# Side-chain replacements in an antibody against a ThiS family protein

The target was a ThiS family protein from Clostridia: MNITVQLYPPLKFPDGAEYHQLEVKEGLSIGDLLKRLEAEGAFGDYSYQAVFAMVENDVAINDYILKAGQTVKILLRPAGG

The starting antibody Fv, with its heavy (HC) and light (LC) chains each numbered sequentially: VH: QVHLQQSGAELMKPGASVKISCKATGYTFTKSILEWVKQRPGHGLEWLGEIFPIFSLAHYNEKFKGKATFTTDTSSNTAYMQLSSLTSEDSAVYYCSRWDASAGEYYWGQGTSVTVSS VL: DIVMTQATPSIPVTPGESVSISCRSNKSLVNADGSSELYWFLQRPGQSPRLLIFRGSNRASGVPDRFSGSGSGTAFTLRISRVEAADVGIYFCLQSLGTTYTFGAGTKLELK

Backbone model:
């Protein structure tokens, strides 16, 4: 299934892009997506635990199961939070 | 029923700052994005940016960085926008808005008129 | 930034006519589900904008079926059949695919 992922500064994909369409397995959770993006270098030195996700403009917890065609926005949590 | 209630009209002098409010009801304020839009006669609609209330994080249209500052008070479900160093170009109607993808609805406040005297 | 162009600033219309309003982007607006992140709004005089069409072709709740959105990628059309006096106002397109959202300049629909 395909999803759109938008990374908000300072986060960016390794190619410098702010958004990509990604092919992912059905049943992928937000937590799994964040771990994959960390492994691909999208978070630079930040841990996947330092970010939060929005799905279709609503806050999503790590156990949220993604659906085809959804847009995921990923932002760095503020320091001290 | 989602409702966005904005503060009243503002008459301002050049060089001053103004802060307008948008009170949200009918949804969980901290879980959703809220946007700000400027409408100046003859210039149409301009998207100023958005706020993520869960952490009070703002994302700005680059054109308006340094002009607009977004904040929230989650205890009162209220978003704020401050405009600094006002000029006549800041005279406009300002809207808060929210896209709800699950409902297929775009909600708008009633608008706040800001007039900067020359 | 994605630039949205509404080339026609004003369209005079007689009630009962059908009209089309165009919007173009300089980049494809196609999302992962094959839809376009393109929205149409009507702003009647003295009112806030009202959503008509979301994601290229979906009518918002309460919008009559005489409004339809079509187009793909970079070229979009809002069609209004059997125009009514209440349809007078300014029509805007909005894109939300990029991280900075942009509006078209608007097309005013006015009675002849």
């Amino acid at each position: 299934m395909n999803i759109t992922v938008q990374l908000y500064p300072p986060l960016k994909f390794p190619d410098g892009a702010e958004y990509h369409q990604l092919e992912v397995k059905e049943g992928l959770s937000i937590g799994d997506l964040l771990k994959r993006l960390e492994a691909e270098g999208a978070f630079g030195d930040y841990s996947y635990q330092a970010v939060f996700a929005m799905v279709e403009n609503d806050v999503a917890i790590n156990d949220y199961i993604l659906k085809a065609g959804q847009t995921v926005k990923i932002l760095l949590r503020p320091a001290g939070g | 029923q989602v409702h966005l209630q904005q503060s009243g009209a503002e008459l301002m002098k050049p060089g001053a700052s103004v802060k307008i409010s948008c009170k949200a009801t009918g949804y969980t304020f901290t879980k959703s994005i809220l946007e700000w839009v400027k409408q100046r006669p003859g210039h149409g609609l301009e998207w100023l940016g958005e706020i993520f209330p869960i952490f009070s994080l703002a994302h700005y249209n680059e054109k308006f960085k340094g002009k607009a500052t977004f904040t929230t008070d989650t205890s009162s479900n209220t978003a704020y926008m401050q405009l600094s160093s006002l000029t006549s170009e800041d005279s406009a109607v300002y809207y808060c808005s929210r896209w709800d993808a699950s409902a297929g609805e775009y909600y708008w406040g009633q608008g706040t008129s800001v007039t900067v005297s020359s | 930034d994605i630039v949205m162009t509404q080339a026609t600033p004003s369209i005079p219309v007689t009630p009962g006519e059908s009209v089309s309003i165009s919007c173009r982007s300089n980049k494809s607006l196609v999302n992962a589900d094959g839809s376009s992140e393109l929205y149409w709004f009507l702003q009647r005089p003295g009112q806030s904008p009202r959503l008509l069409i979301f994601r290229g072709s979906n009518r918002a709740s309460g919008v009559p079926d005489r409004f339809s959105g079509s187009g793909s990628g970079t070229a979009f059309t809002l069609r209004i059949s059997r125009v009514e006096a209440a349809d007078v106002g300014i029509y805007f397109c909005l894109q939300s695919l990029g991280t900075t959202y942009t509006f078209g300049a608007g097309t005013k629909l006015e009675l002849k």

All structures and binding effects described here came from computer prediction, not from experiments.

## CDR-H1, CDR-H2 and CDR-L1

Round 1 tried HC I33A/F55Y. In CDR-H1, HC I33 rested against target M54, N57 and K73, while HC F55 in CDR-H2 lay on target F52, R77 and P78. The change was predicted to hurt binding severely, so the starting design remained the incumbent, the best so far. No reliable binding pose emerged. Alanine may have left a cavity, or the tyrosine hydroxyl may have suited the largely nonpolar patch poorly.

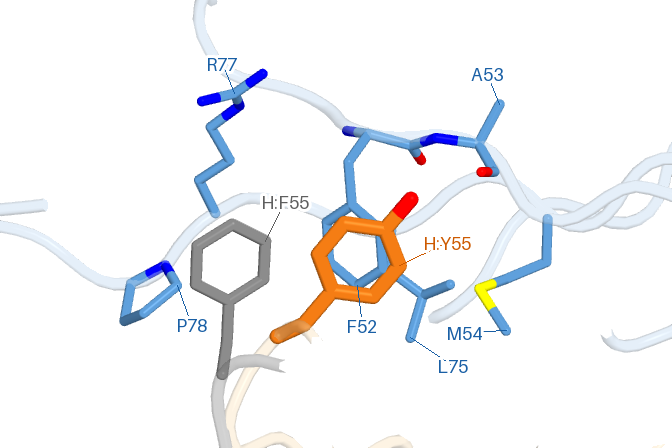
HC F55Y near target F52, R77 and P78, with the old side chain gray, the new one orange and target residues blue. In every panel, a dashed line is a polar contact in that particular model; only those that persist from model to model count as bonds in the text.

Round 2 paired HC F55L with LC N31L, replacing the same phenylalanine and a CDR-L1 asparagine that hydrogen-bonded to target T4 and T71. Predicted binding improved, and both leucines entered the incumbent. HC L55 kept target F52 and P78 but let go of R77. LC L31 leaned on target T4 and made a backbone hydrogen bond to Q21. Compact nonpolar side chains may have fitted well enough to outweigh losses elsewhere, including the salt bridge from HC E50 to target K73.

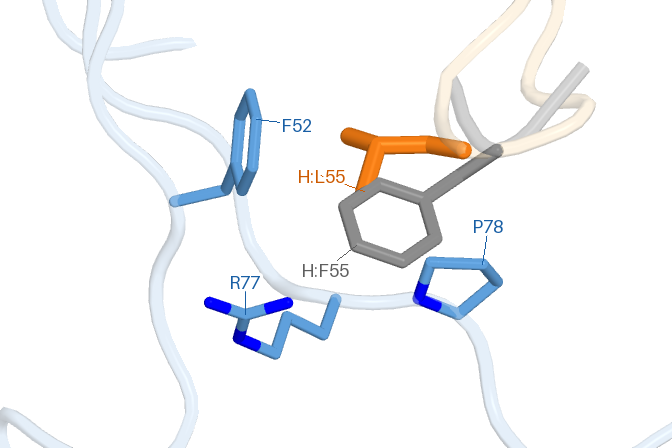
HC F55L beside target F52, R77 and P78.

Round 3 tested LC L31D/A32F. Next to the new leucine, LC A32 nestled among target N2, I3, T4, Q21 and G69, with a backbone hydrogen bond to T4. With these replacements, binding was likely to be poorer, and the incumbent stayed. LC D31 found no lasting partner, and LC F32 reached only target N2. Aspartate is costly to strip of water, and the phenyl ring may have been too bulky for the alanine's niche.

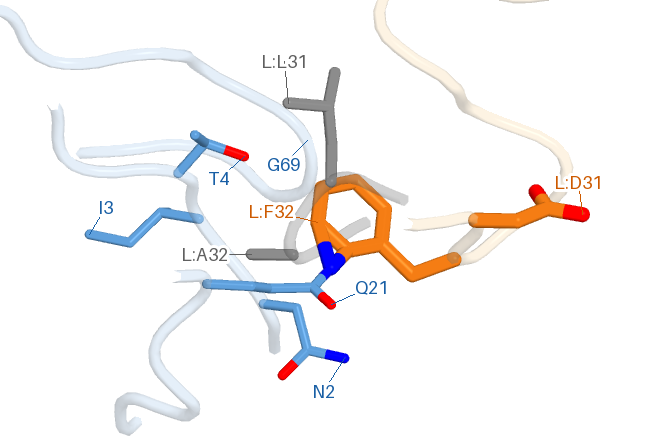
LC L31D/A32F with target N2, I3, T4, Q21 and G69.

## CDR-L3, CDR-H3 and CDR-L1

Round 4 introduced LC L97T/T99K in CDR-L3. LC L97 lay against target Y19 and made a backbone hydrogen bond to Q6, while LC T99 touched target Y8 and hydrogen-bonded to E18. The change hurt predicted binding badly and was dropped. The variant could not be placed on the target with confidence. Threonine offered less nonpolar surface to target Y19, and lysine, although opposite in charge to target E18, may have been too long.

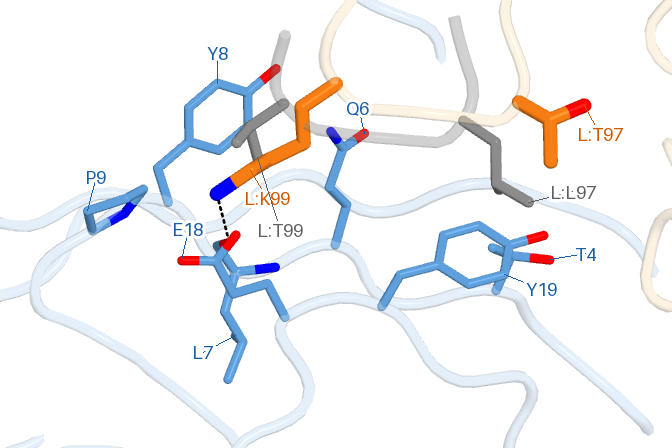
LC L97T/T99K near target Q6, Y8, E18 and Y19.

Round 5 combined HC A101P with LC A32P. HC A101 in CDR-H3 only grazed target E56, whereas LC A32 filled its niche by target T4 and Q21. Modelled binding improved, and both prolines were carried forward. HC P101 settled against target E56 and N57, and HC W99 gained a backbone hydrogen bond to N57. LC P32 touched only target Q21, which now hydrogen-bonded with LC D33 in place of LC V30 and L31. Proline restricts the backbone, so one or both loops may have been steadied in a useful shape.

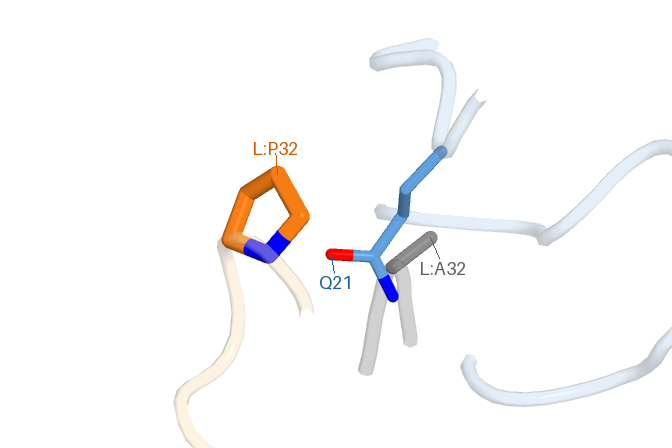
LC A32P next to target Q21.

Round 6 applied LC L31N/P32A, returning two residues that rested on target Q21 to their starting identities. Binding was expected to be poorer, so the incumbent stood. LC N31 made a backbone hydrogen bond to target Q21, and LC A32 recovered most of its old contacts. However, backbone hydrogen bonds from HC K31 to target V59 and from HC W99 to target N57 disappeared. The leucine and proline, taken together, evidently contributed, perhaps by influencing how the whole Fv sat.

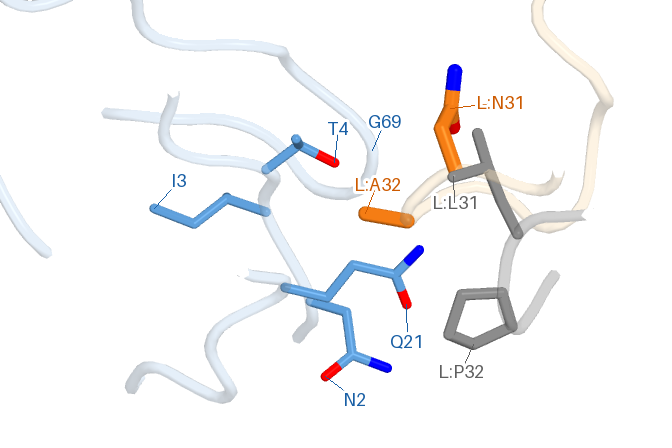
LC L31N/P32A with target N2, I3, T4 and Q21.

## CDR-H2 and the surrounding loops

Round 7 examined HC L55R with LC L31K. The HC leucine covered target F52 and P78, and the LC leucine touched target Q21. The change was predicted to hurt binding greatly and was rejected. HC R55 held target P78 but lost F52, while LC K31 stayed on target Q21 and hydrogen-bonded to the backbone of G69. Neither formed a salt bridge, which may have left the cost of placing charges at the interface unpaid.

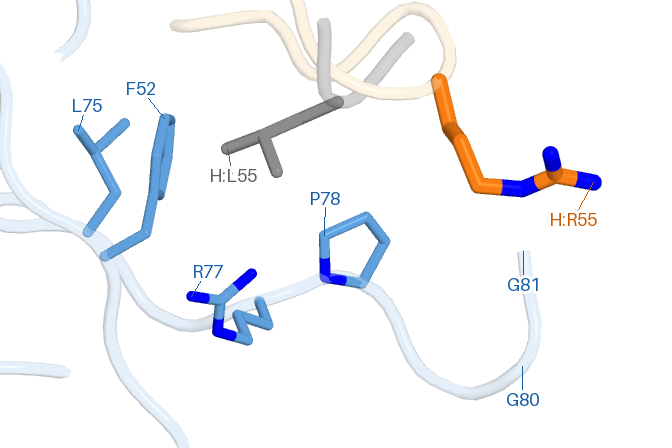
HC L55R near target F52, R77 and P78.

Round 8 tried HC L55M/P101K, replacing the leucine on target F52 and P78 and the proline on target E56 and N57. Computed binding worsened sharply, and neither was kept. The model gave no dependable pose. Methionine and lysine are both more flexible than the residues they replaced, and a loss of shape may have outweighed any attraction between the lysine and target E56.

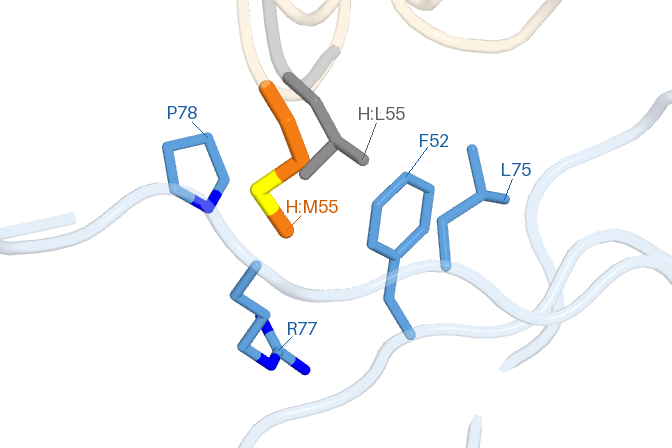
HC L55M beside target F52, L75 and P78.

Round 9 made two threonines into serines, HC T30S and LC T99S. The first, in CDR-H1, brushed target V59, and the second touched target Y8 and hydrogen-bonded to E18. Binding was likely to be poorer with this pair, leaving the incumbent in place. HC S30 had no consistent contact. LC S99 kept a hydrogen bond to target E18 but lost Y8, and the backbone bonds from LC S96 and L97 to target Q6 vanished. The methyl group of LC T99 may have helped seat the loop.

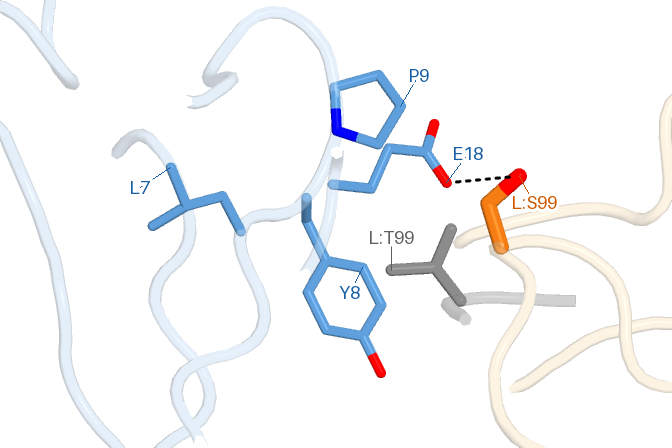
LC T99S with target Y8, P9 and E18.

Round 10 tested HC F52W with LC G98V. HC F52 in CDR-H2 sat among target Y8, M54 and L75, while LC G98 in CDR-L3 scarcely met target Q6, E18 and Y19. The change hurt predicted binding heavily and was discarded. HC W52 added target F52 and K73 to its contacts, and LC V98 reached target Y19, but LC L31 and D33 lost contacts with target Q21. The extra bulk may have shifted the Fv, gaining local contact at the expense of the wider fit.

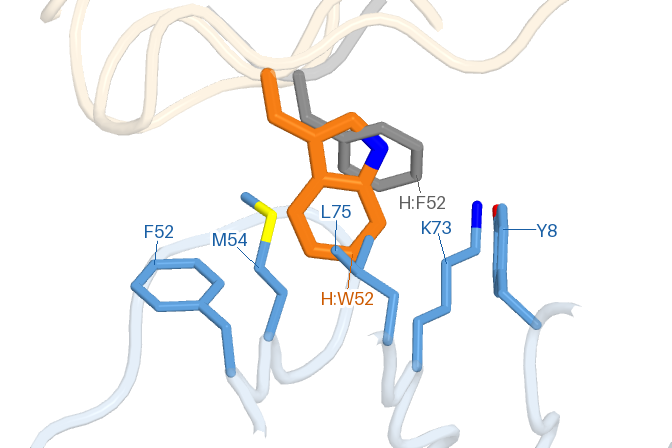
HC F52W among target Y8, F52, M54, K73 and L75.

Round 11 introduced LC S28T/L97I. LC S28 in CDR-L1 lay at the fringe of target Y19, and LC L97 pressed on that ring while making a backbone hydrogen bond to target Q6. Predicted binding improved, and this variant became the incumbent. Both new residues repeated the old contacts, and HC L57 lost its contact with target P78, so the contacts did not explain the gain. Threonine and isoleucine both branch close to the backbone, which might have steadied their loops.

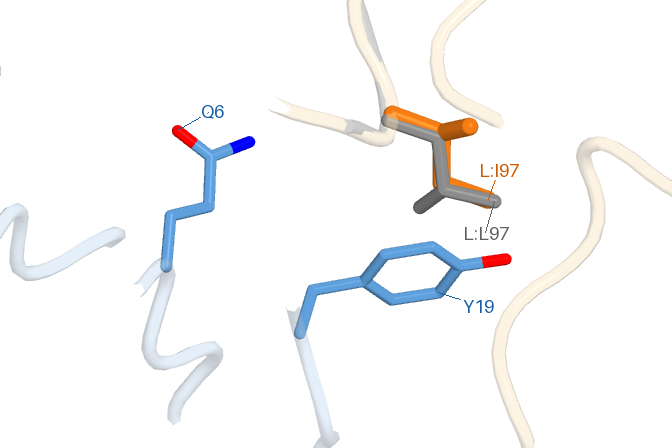
LC L97I beside target Q6 and Y19.

## CDR-H2 and the acidic target loop

Round 12 applied HC F52L/R98G, replacing the ring among target Y8, M54 and L75 and an arginine at the base of CDR-H3 that hardly reached target D58. Binding was expected to be far poorer, and the incumbent held. No trustworthy pose was found. Leucine may have underfilled the space left by the ring, and glycine may have loosened CDR-H3.

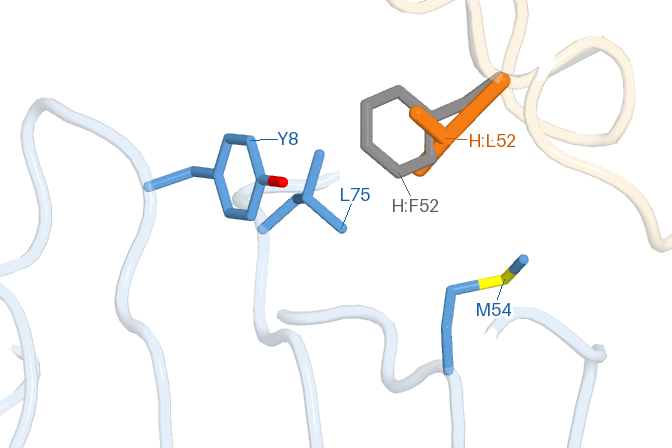
HC F52L near target Y8, M54 and L75.

Round 13 paired HC F52V, at the same aromatic position, with LC R55S. The arginine, in CDR-L2, formed a salt bridge with target E56 and a hydrogen bond to T71. The change was predicted to hurt binding severely and was set aside. The placement of the Fv became uncertain. Valine was smaller still than leucine, and serine could not supply the salt bridge, so either loss could have been responsible.

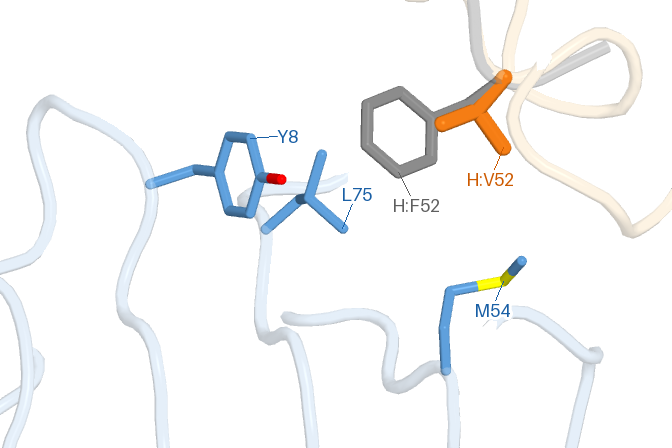
HC F52V with target Y8, M54 and L75.

Round 14 examined HC L55W with LC P32N, replacing the leucine on target F52 and P78 and the proline on target Q21. Modelled binding worsened, and the incumbent remained. HC W55 kept both partners and added target R77, as the original phenylalanine had, but HC I54 lost target F52. LC N32 made a backbone hydrogen bond to target Q21. The large ring may have displaced its neighbor, or CDR-L1 may have missed the stiffness of proline.

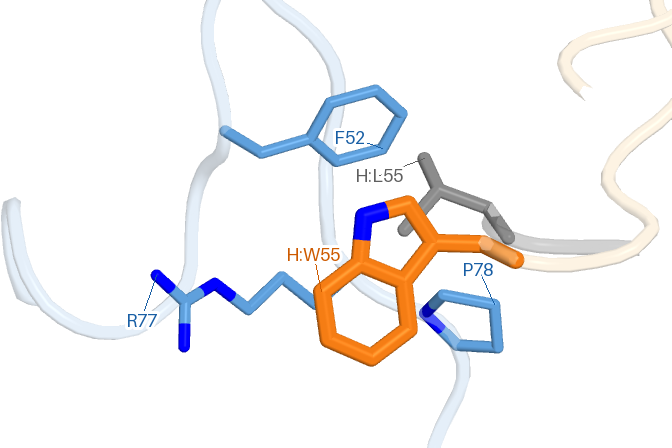
HC L55W against target F52, R77 and P78.

Round 15 tried HC F52L/L55D, altering the CDR-H2 contacts with target Y8, M54 and L75 and with target F52 and P78. Binding was likely to be much poorer, so both were rejected. The prediction did not settle on a credible complex. A smaller side chain and a carboxylate probably matched this hydrophobic surface badly.

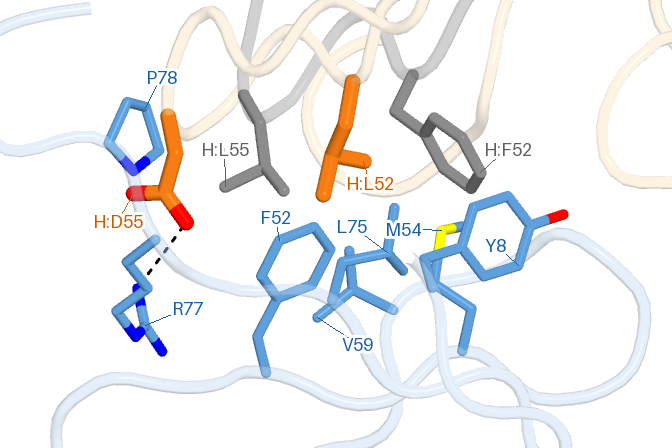
HC F52L/L55D near target Y8, F52, M54, L75 and P78.

## CDR-H1, CDR-H3 and the light-chain loops

Round 16 combined HC K31D with LC P32S. HC K31 in CDR-H1 touched target V59 and shared a backbone-to-backbone hydrogen bond with it, while LC P32 rested on target Q21. The change hurt predicted binding greatly and was not retained. HC D31 preserved both interactions and LC S32 made a backbone hydrogen bond to target Q21, although LC L31 lost that residue. The contacts explained little of so large a drop. A negative charge near the acidic target loop holding E56 and D58, or the loss of proline, may have mattered.

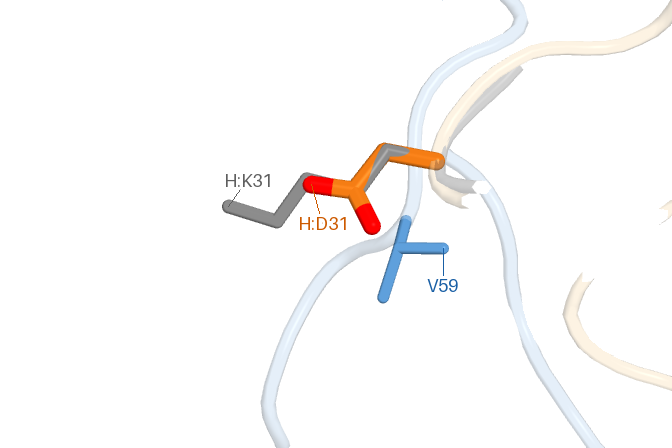
HC K31D next to target V59.

Round 17 tested HC S102Q with LC T99R. HC S102 in CDR-H3 skimmed target E56, and LC T99 touched target Y8 and hydrogen-bonded to E18. Computed binding worsened steeply, and the incumbent stood. HC Q102 remained peripheral. LC R99 formed a salt bridge with target E18 and touched P9, but gave up Y8. As with lysine and serine here, losing threonine's compact fit may have been the cost, though each was tested alongside another replacement.

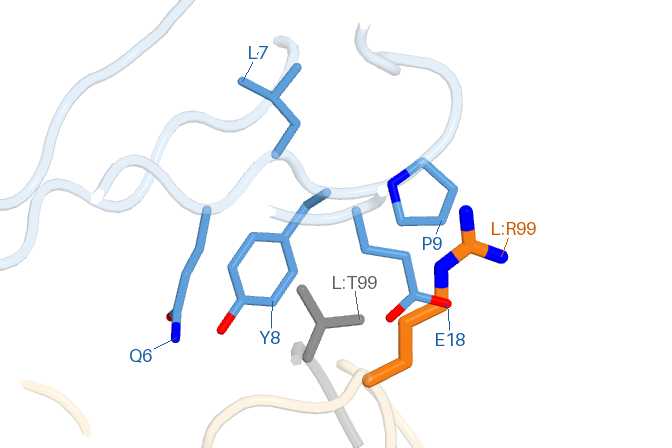
LC T99R with target Y8, P9 and E18.

## The whole interface

The best design came from round 11 and carried HC F55L/A101P and LC S28T/N31L/A32P/L97I. It was predicted to bind far better than the starting antibody, with a confidently modelled interface.

Its sequence was: VH: QVHLQQSGAELMKPGASVKISCKATGYTFTKSILEWVKQRPGHGLEWLGEIFPILSLAHYNEKFKGKATFTTDTSSNTAYMQLSSLTSEDSAVYYCSRWDPSAGEYYWGQGTSVTVSS VL: DIVMTQATPSIPVTPGESVSISCRSNKTLVLPDGSSELYWFLQRPGQSPRLLIFRGSNRASGVPDRFSGSGSGTAFTLRISRVEAADVGIYFCLQSIGTTYTFGAGTKLELK

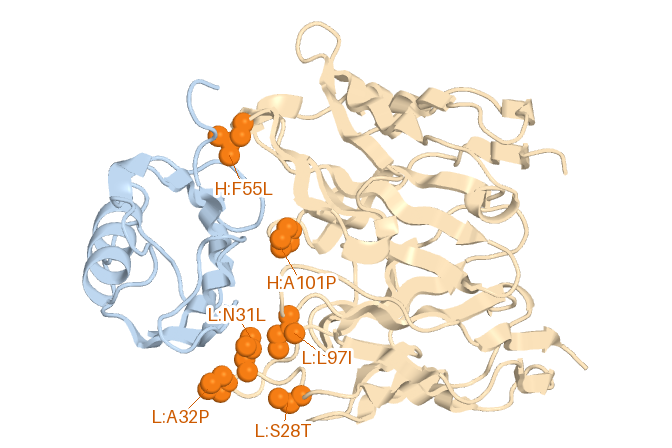
The final complex, with the target pale blue, the antibody pale orange and side chains that differ from the start shown as orange spheres.

Because the replacements came in pairs, individual preferences remained inferences. On the hydrophobic target surface, the predictions favored phenylalanine at HC 52 against Y8, M54 and L75, and leucine at HC 55 against F52 and P78, with HC I33 retained beside target M54 and N57. Along the acidic target loop, they favored proline at HC 101 on E56 and N57, the LC R55 salt bridge to E56, and lysine over aspartate at HC 31 by V59.

On the rest of the site, the predictions favored leucine and proline at LC 31 and 32 by target Q21, isoleucine at LC 97 on target Y19, and threonine at LC 99 between target Y8 and E18. They disfavored variants that put charges in place of the nonpolar contacts, resized HC F52, removed the prolines or lengthened LC T99, even when those variants gained a hydrogen bond or salt bridge.